The surface to be covered on this target, an AFP-like domain-containing protein from a marine sediment metagenome, is largely helical. It combines greasy side chains, scattered charges and a cluster of arginines in its loops. Our binder is an 86-residue miniprotein with three helices.

The target's sequence: MAYFALEPNELKEMIKNIRDTELALGTSEKKLSKSEENLYKLARRSIIAKKNIPKGKIIEKSDLTIKRPGYGIPPKFLDIVIGRKANKDIEIDDILTWDMI

The starting binder's sequence: SEEEYDLRRRLAVIREFLRGLRKIRRKLDSGEITEEEAVEEGQAEVAKFRKNFKKVLKDMDPDDDDEEDKDKTIGAILKMIEKALQ

The two are predicted to dock like this:
Amino acid sequence: MAYFALEPNELKEMIKNIRDTELALGTSEKKLSKSEENLYKLARRSIIAKKNIPKGKIIEKSDLTIKRPGYGIPPKFLDIVIGRKANKDIEIDDILTWDMI
Amino acid sequence: SEEEYDLRRRLAVIREFLRGLRKIRRKLDSGEITEEEAVEEGQAEVAKFRKNFKKVLKDMDPDDDDEEDKDKTIGAILKMIEKALQ
Repeated sequence: MAYFALEPNELKEMIKNIRDTELALGTSEKKLSKSEENLYKLARRSIIAKKNIPKGKIIEKSDLTIKRPGYGIPPKFLDIVIGRKANKDIEIDDILTWDMI
Repeated sequence: SEEEYDLRRRLAVIREFLRGLRKIRRKLDSGEITEEEAVEEGQAEVAKFRKNFKKVLKDMDPDDDDEEDKDKTIGAILKMIEKALQ
């Protein structure tokens, strides 16, 4: 899958499919839709396992990285996560969640 | 709130992109441009979208220097938009 871009044929279809009403994405600032919620989470970062972290290991800074998506523990809690013990095996690239530590 | 403000900025960039595509569609429908020209103009709109959205991501997290992660994220958002238009 292309990392950066829509393929030319995909872009062509987008142009053919666009309608005046499609400009209504996220029309209410007081209301979150599923699309807006996904956009929020995709743009935010989480604490991510940089390598395998076996059950019982005391988590080190070198075990962790910060990248999207934002479905896990927010980066502002990094200092709390470091020093916690993994209560299950955590695989490389897993999004860290509070139930894992 | 700051979260609502940041969300509105992201949505504004998406709306600008969609307006750009609508203008291209109208030119294509009127015969002003060919299909090939429409794709070229669309590629320019995608490039503008990527630039503008990357600036929003940088403003959200000024210490974030992971350009590859940002580029992957913008690509995922473009695919989300494509799917929503189907």

All structures and binding outcomes here are computed predictions, with no measured affinities behind them. Each mutant alters the binder and is compared with the current lead, initially the starting design.

Does E35D+R50V weaken or strengthen binding? Neither; predicted binding is steady, and the lead stays. In helix 2, the shorter Asp35 keeps the salt bridge to target Lys12 but loses the one to Lys16. Val50 gives up arginine's hydrogen bond to the backbone of target Phe4. These polar links appear dispensable.

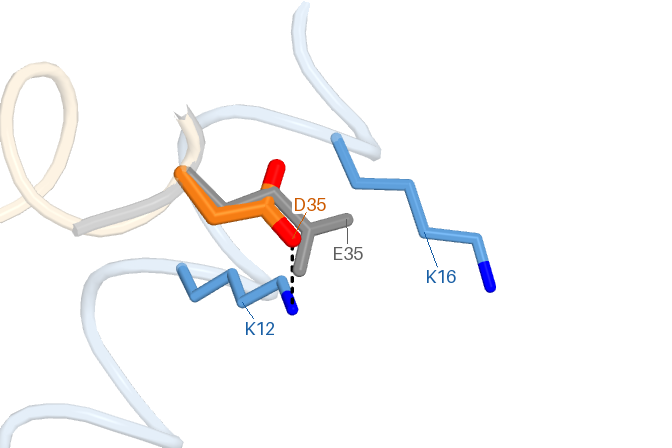
E35D beside target Lys12 and Lys16, with the old side chain gray, the new one orange and target residues blue. Each close-up shows one of several predicted models, with close polar atoms joined by dashes; only those that persist from model to model count as bonds in the text.

How does E3K+R26Y+D64R compare with the current lead? Its predicted affinity falls far short, and it cannot be placed reliably on the target. The binder's Glu3, Arg26 and Asp64 had paired with target Arg44, Asp20 and Arg68, respectively. Putting positive charges at 3 and 64, facing arginines, plausibly causes repulsion.

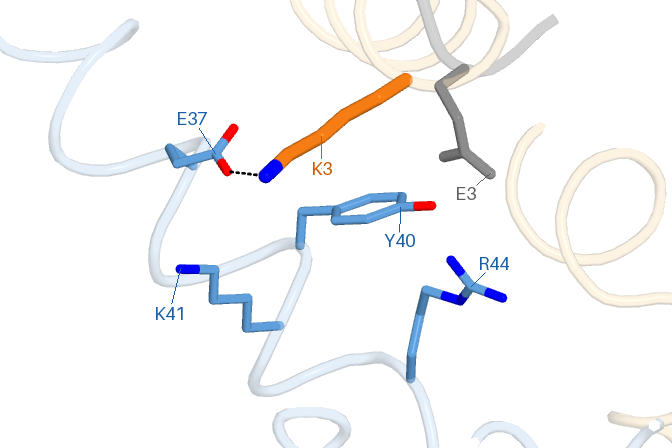
E3K with target Glu37, Tyr40, Lys41 and Arg44.

What happens to binding with Q43F+D64G+K72W? It likely drops sharply, and no dependable bound arrangement emerges. The binder's Gln43 lay against target Leu11, and its Lys72 against target Tyr3. Large rings may crowd those sites, while glycine strips the loop after helix 2 of an acid facing target Arg68.

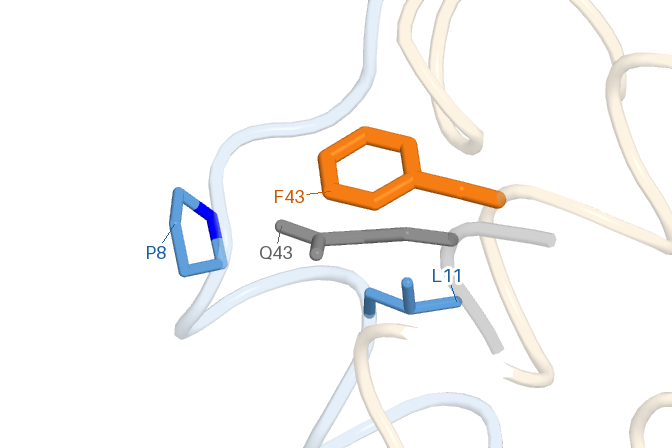
Q43F, overlaid on the lead's pose, with target Pro8 and Leu11.

Is L11P+R22Q+R50V expected to weaken or strengthen binding? Neither, so we keep the lead. In helix 1, Gln22 trades contact with target Asp20 and Leu23 for Ile18, Leu25 and a hydrogen bond to the Arg19 backbone. Val50 again lets go of target Phe4. Proline usually strains a helix, and its tolerance at the lightly engaged position 11 is unexplained.

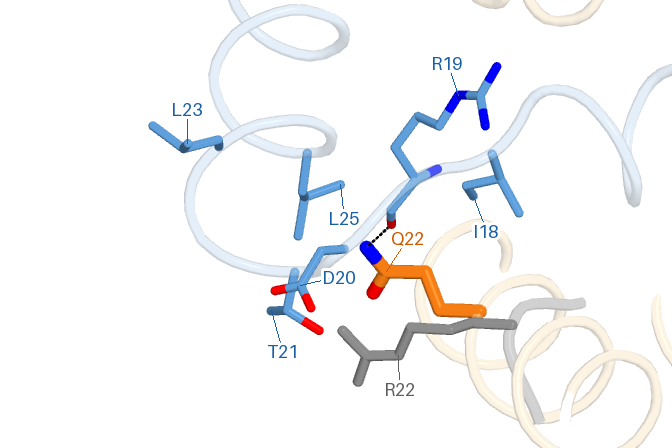
R22Q among target Ile18, Arg19, Asp20, Leu23 and Leu25.

Where does D64Q+K72I stand against the current lead? Far below it in predicted affinity, with no trustworthy placement. Glutamine cannot reproduce Asp64's salt bridge to target Arg68, and isoleucine replaces the lysine beside target Tyr3. Every replacement of Asp64 has accompanied a large loss, which implicates that acid, though it has never changed alone.

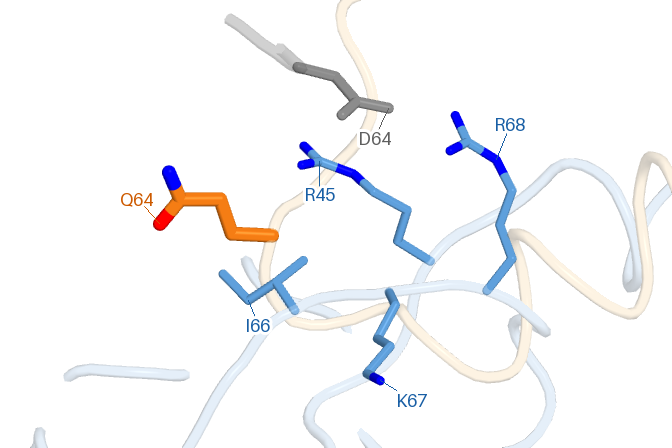
D64Q, overlaid on the lead's pose, near target Arg45, Lys67 and Arg68.

What does R50K+A76E+E82R do to binding? It likely stays put, and so does the lead. In helix 3, Arg82 replaces an acid uncomfortably near target Glu10 and forms salt bridges to Glu10 and Glu13. However, binder Lys79 loses its own bridge to that Glu10, perhaps cancelling the benefit. Lys50 leaves target Phe4, and Glu76 only grazes target Leu42.

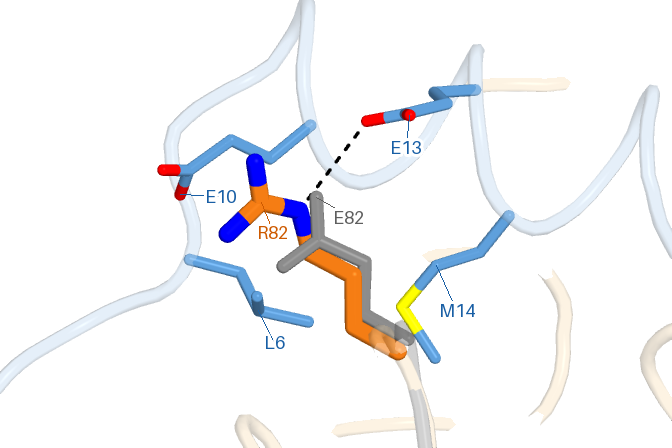
E82R with target Leu6, Glu10, Glu13 and Met14.

Does D69N+G75N+E82H weaken or strengthen binding? It strengthens predicted binding and becomes the current lead. Along helix 3, Asn69 loses the salt bridge to target Arg68 but still hydrogen-bonds to its backbone. Asn75 reaches where glycine did not, bonding to the backbone of target Tyr3 and touching Phe4 and Ala5. His82 removes the repulsion with target Glu10 and hydrogen-bonds to Glu13. Both the added reach and the charge relief could contribute.

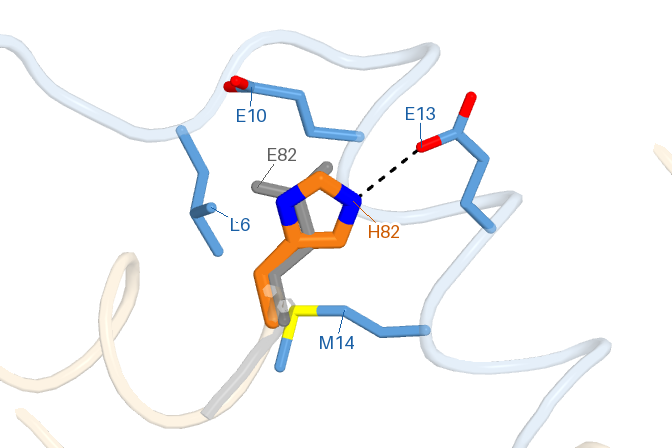
E82H with target Leu6, Glu10, Glu13 and Met14.

How does M80N+A84Y measure up to the new lead? It matches it closely in predicted affinity and is not kept. These helix 3 positions only skimmed the target before, and still do: Asn80 near target Asn38 and Leu42, Tyr84 near target Glu22 and Leu25. Apparently neither makes or loses much of a grip.

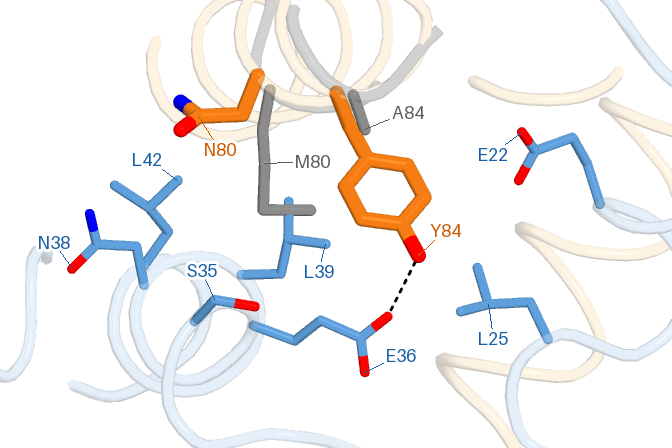
A84Y+M80N with target Glu22, Leu25, Asn38, Leu39 and Leu42.

What becomes of binding with D6G+L18D+D61L? It likely falls a long way, leaving the complex's geometry uncertain. Asp18 puts a charge where leucine met the greasy target Ile18, and Leu61 forfeits salt bridges to target Arg45 and Arg68. Binder Asp6 has no stable partner in this lead, but glycine could loosen helix 1.

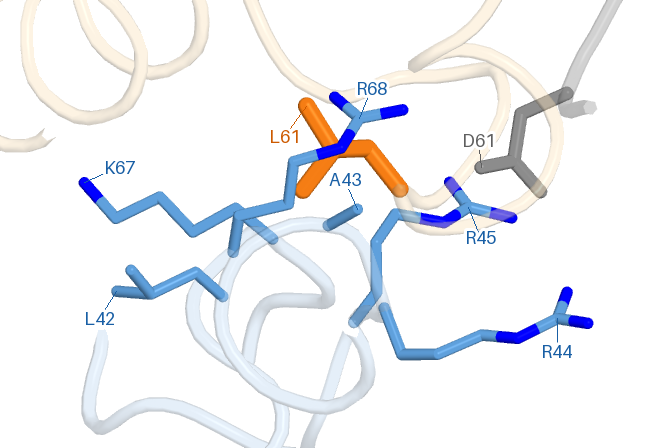
D61L, overlaid on the lead's pose, near target Arg44, Arg45 and Arg68.

Does R26L+A38G make binding weaker or stronger? Neither, by prediction, and the lead is unchanged. Leu26 abandons the salt bridge to target Asp20, while Gly38, like the alanine before it, just brushes target Ile15. That bridge seems optional, so its loss probably does not explain the fate of E3K+R26Y+D64R.

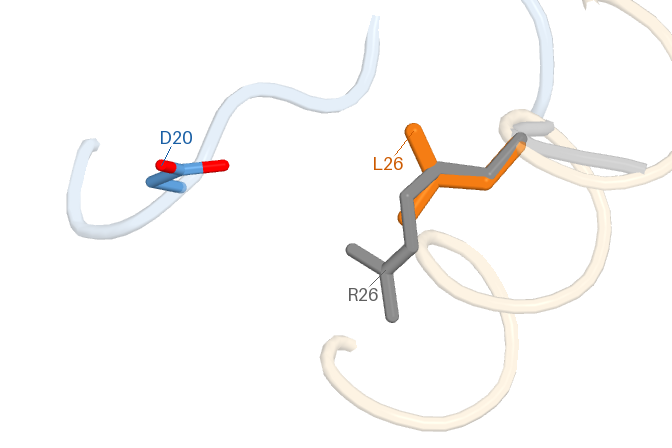
R26L beside target Asp20.

How does K72E+M80V+A84L fare against the current lead? It outperforms it in predicted affinity and takes over. Glu72 shifts from target Tyr3 to Ala2. Val80 settles against target Leu39, which methionine only skirted in the outgoing lead, and Leu84 reaches target Ser35. Moderate aliphatic side chains may fit here better than asparagine and tyrosine did, though Glu72 could share the credit.

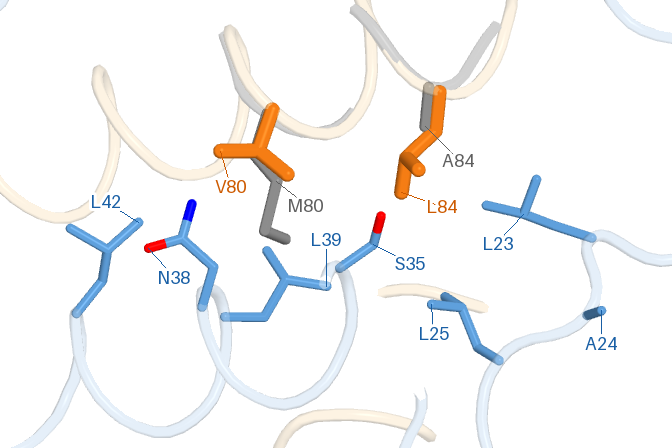
M80V+A84L with target Leu25, Ser35, Asn38, Leu39 and Leu42.

What happens to binding with R10I+T73A? It likely goes up, and this mutant becomes the lead. In helix 1, Ile10 lies against target Tyr40, whereas arginine touched Ala43. The smaller Ala73 still meets target Arg68, which gains a further hydrogen bond from binder Asn69. Shedding a positive charge near the target's arginines may help, as may the extra room at 73.

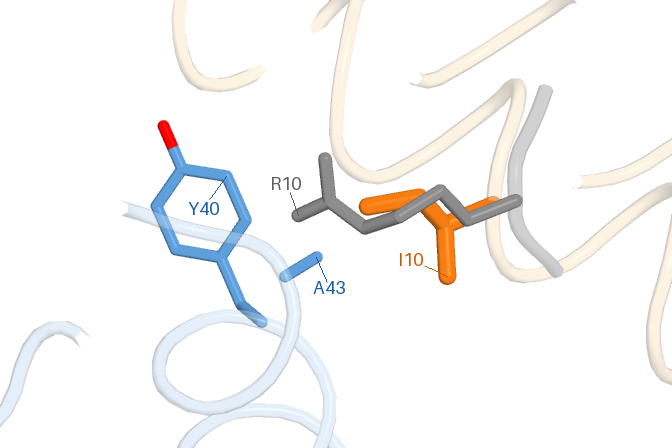
R10I with target Tyr40 and Ala43.

Does E3Y+F53M weaken or strengthen binding? It is predicted to strengthen it, and both mutations carry forward. Tyr3, at the start of helix 1, gives up glutamate's salt bridge to target Arg44 and rests against Tyr40, while binder Asp6 takes over the bridge. Met53 loses phenylalanine's contact with target Ala43. Gaining an aromatic contact while keeping the arginine paired may explain the result.

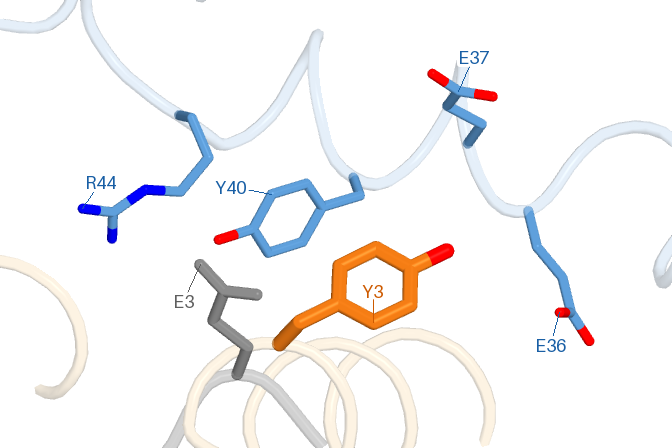
E3Y with target Glu36, Glu37, Tyr40 and Arg44.

How does R25F+D61I+V80F compare with the current lead? It falls short in predicted affinity. Phe25 lies along target Ile15, Lys16, Ile18 and Arg19 but cannot make arginine's hydrogen bonds to the backbone there. Ile61 loses salt bridges to target Arg44, Arg45 and Arg68. Phe80 extends from target Leu39 to Ser35 and Asn38. The broader contact apparently does not repay the lost polar bonds.

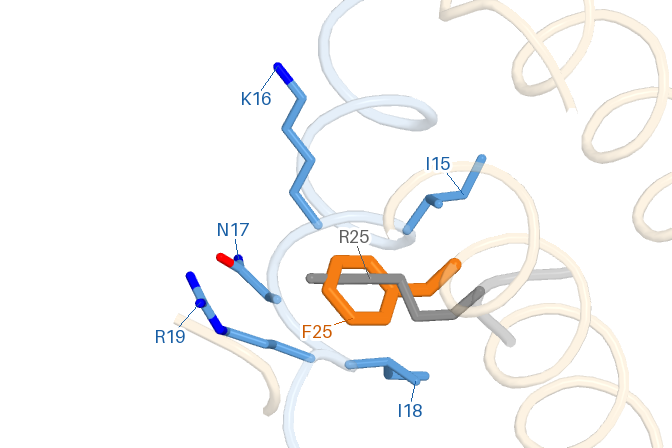
R25F along target Ile15, Lys16, Asn17, Ile18 and Arg19.

What does L18Y+D61Y do to binding? It likely goes down. Tyr18 spreads beyond target Ile18 to Glu22 and Leu23. Tyr61 touches target Arg44, Arg45 and Arg68, even hydrogen-bonding to Arg44, but has no charge to offer them. With leucine, isoleucine and tyrosine all appearing in poorer mutants, position 61 probably needs its acid.

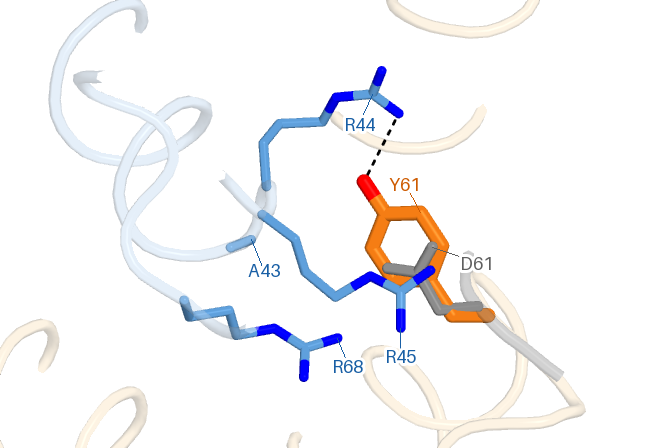
D61Y with target Ala43, Arg44, Arg45 and Arg68.

Is binding weaker or stronger with Y3V+N69E+A76F? Much weaker, by prediction. Val3 still meets target Tyr40, Phe76 touches target Tyr3 and Leu42 as alanine did, and Glu69 restores a salt bridge to target Arg68. Elsewhere, binder Asp6 loses target Arg44, and binder Ile77 loses target Leu39. Crowding by Phe76 is possible, but the contacts do not explain so large a drop.

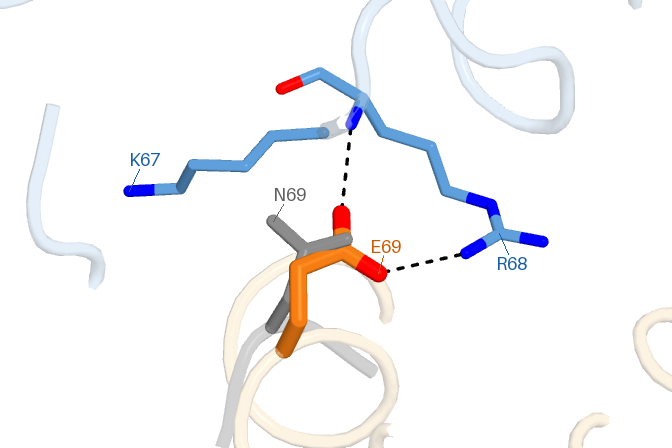
N69E with target Lys67 and Arg68.

Where does Y3I+L11F+Q43V stand against the current lead? Below it in predicted affinity. Ile3 stays on target Tyr40, but Val43 nearly loses target Leu11. Phe11 exchanges target Leu32 for Leu25, Gly26 and Leu39, while neighboring binder Ile14 loses Leu32 and Leu39. The ring may be displacing a useful neighbor. Binder Asp6 again parts from target Arg44.

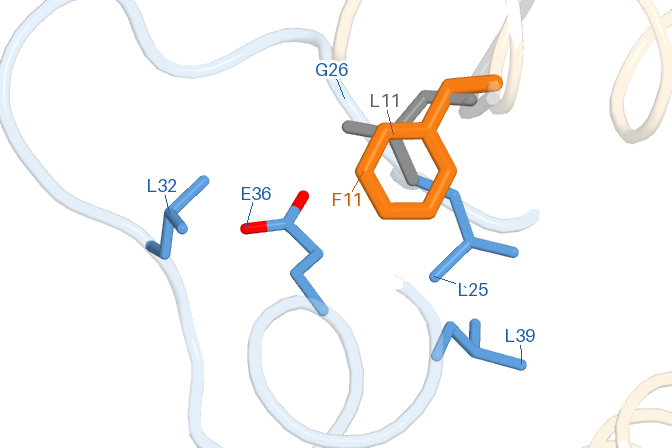
L11F with target Leu25, Gly26, Leu32, Glu36 and Leu39.

What happens to binding with Y3W+F17M? It likely declines. Trp3 keeps contact with target Tyr40, yet the bridge from binder Asp6 to target Arg44 disappears, as it did with valine and isoleucine at 3. Met17 scarcely reaches target Met14, and binder Leu21 loses it too, suggesting that Phe17 supports this hydrophobic cluster.

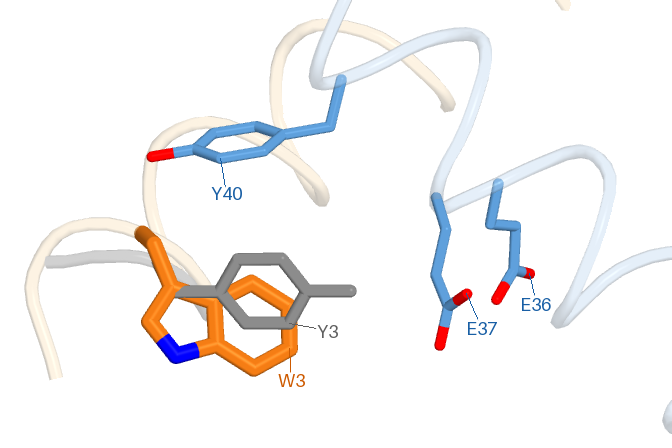
Y3W with target Glu36, Glu37 and Tyr40.

The best design overall is therefore the lead established by E3Y+F53M. It carries E3Y+R10I+F53M+D69N+K72E+T73A+G75N+M80V+A84L+E82H, has a confidently modelled interface, and is predicted to bind far better than the starting design.

Its sequence: SEYEYDLRRILAVIREFLRGLRKIRRKLDSGEITEEEAVEEGQAEVAKFRKNMKKVLKDMDPDDDDEENKDEAINAILKVIHKLLQ

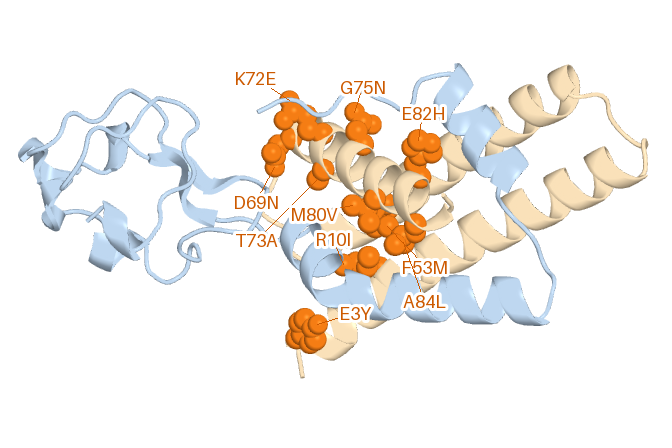
The final complex, with the target pale blue, the binder pale orange and side chains that differ from the start as orange spheres.

So what does this target want? Because mutations came in groups, the lessons are inferences. The predictions favor acids at binder positions 61 and 64, facing the target's cluster of Arg44, Arg45 and Arg68, with Asp6 also pairing with Arg44. They favor hydrophobic cover for target Met14 and Ile18 from binder Phe17, Leu18, Leu21, Ile81 and Leu85, and moderate aliphatic side chains at 11, 14, 77, 80 and 84 around target Leu32 and Leu39.

Around that core, they favor tyrosine at binder position 3 against target Tyr40, isoleucine at 10 and alanine at 73. Binder Arg25, Asn69 and Asn75 supply hydrogen bonds to the target's backbone, and His82 suits target Glu10 and Glu13. Positions 26, 35 and 50 seem more forgiving.

The predictions disfavor removing the loop's acids, pointing positive charge at the target's arginines, and putting a charge at binder position 18. They also caution against large rings at 11, 18, 25, 43, 72, 76 and 80, even where a ring touches more of the target.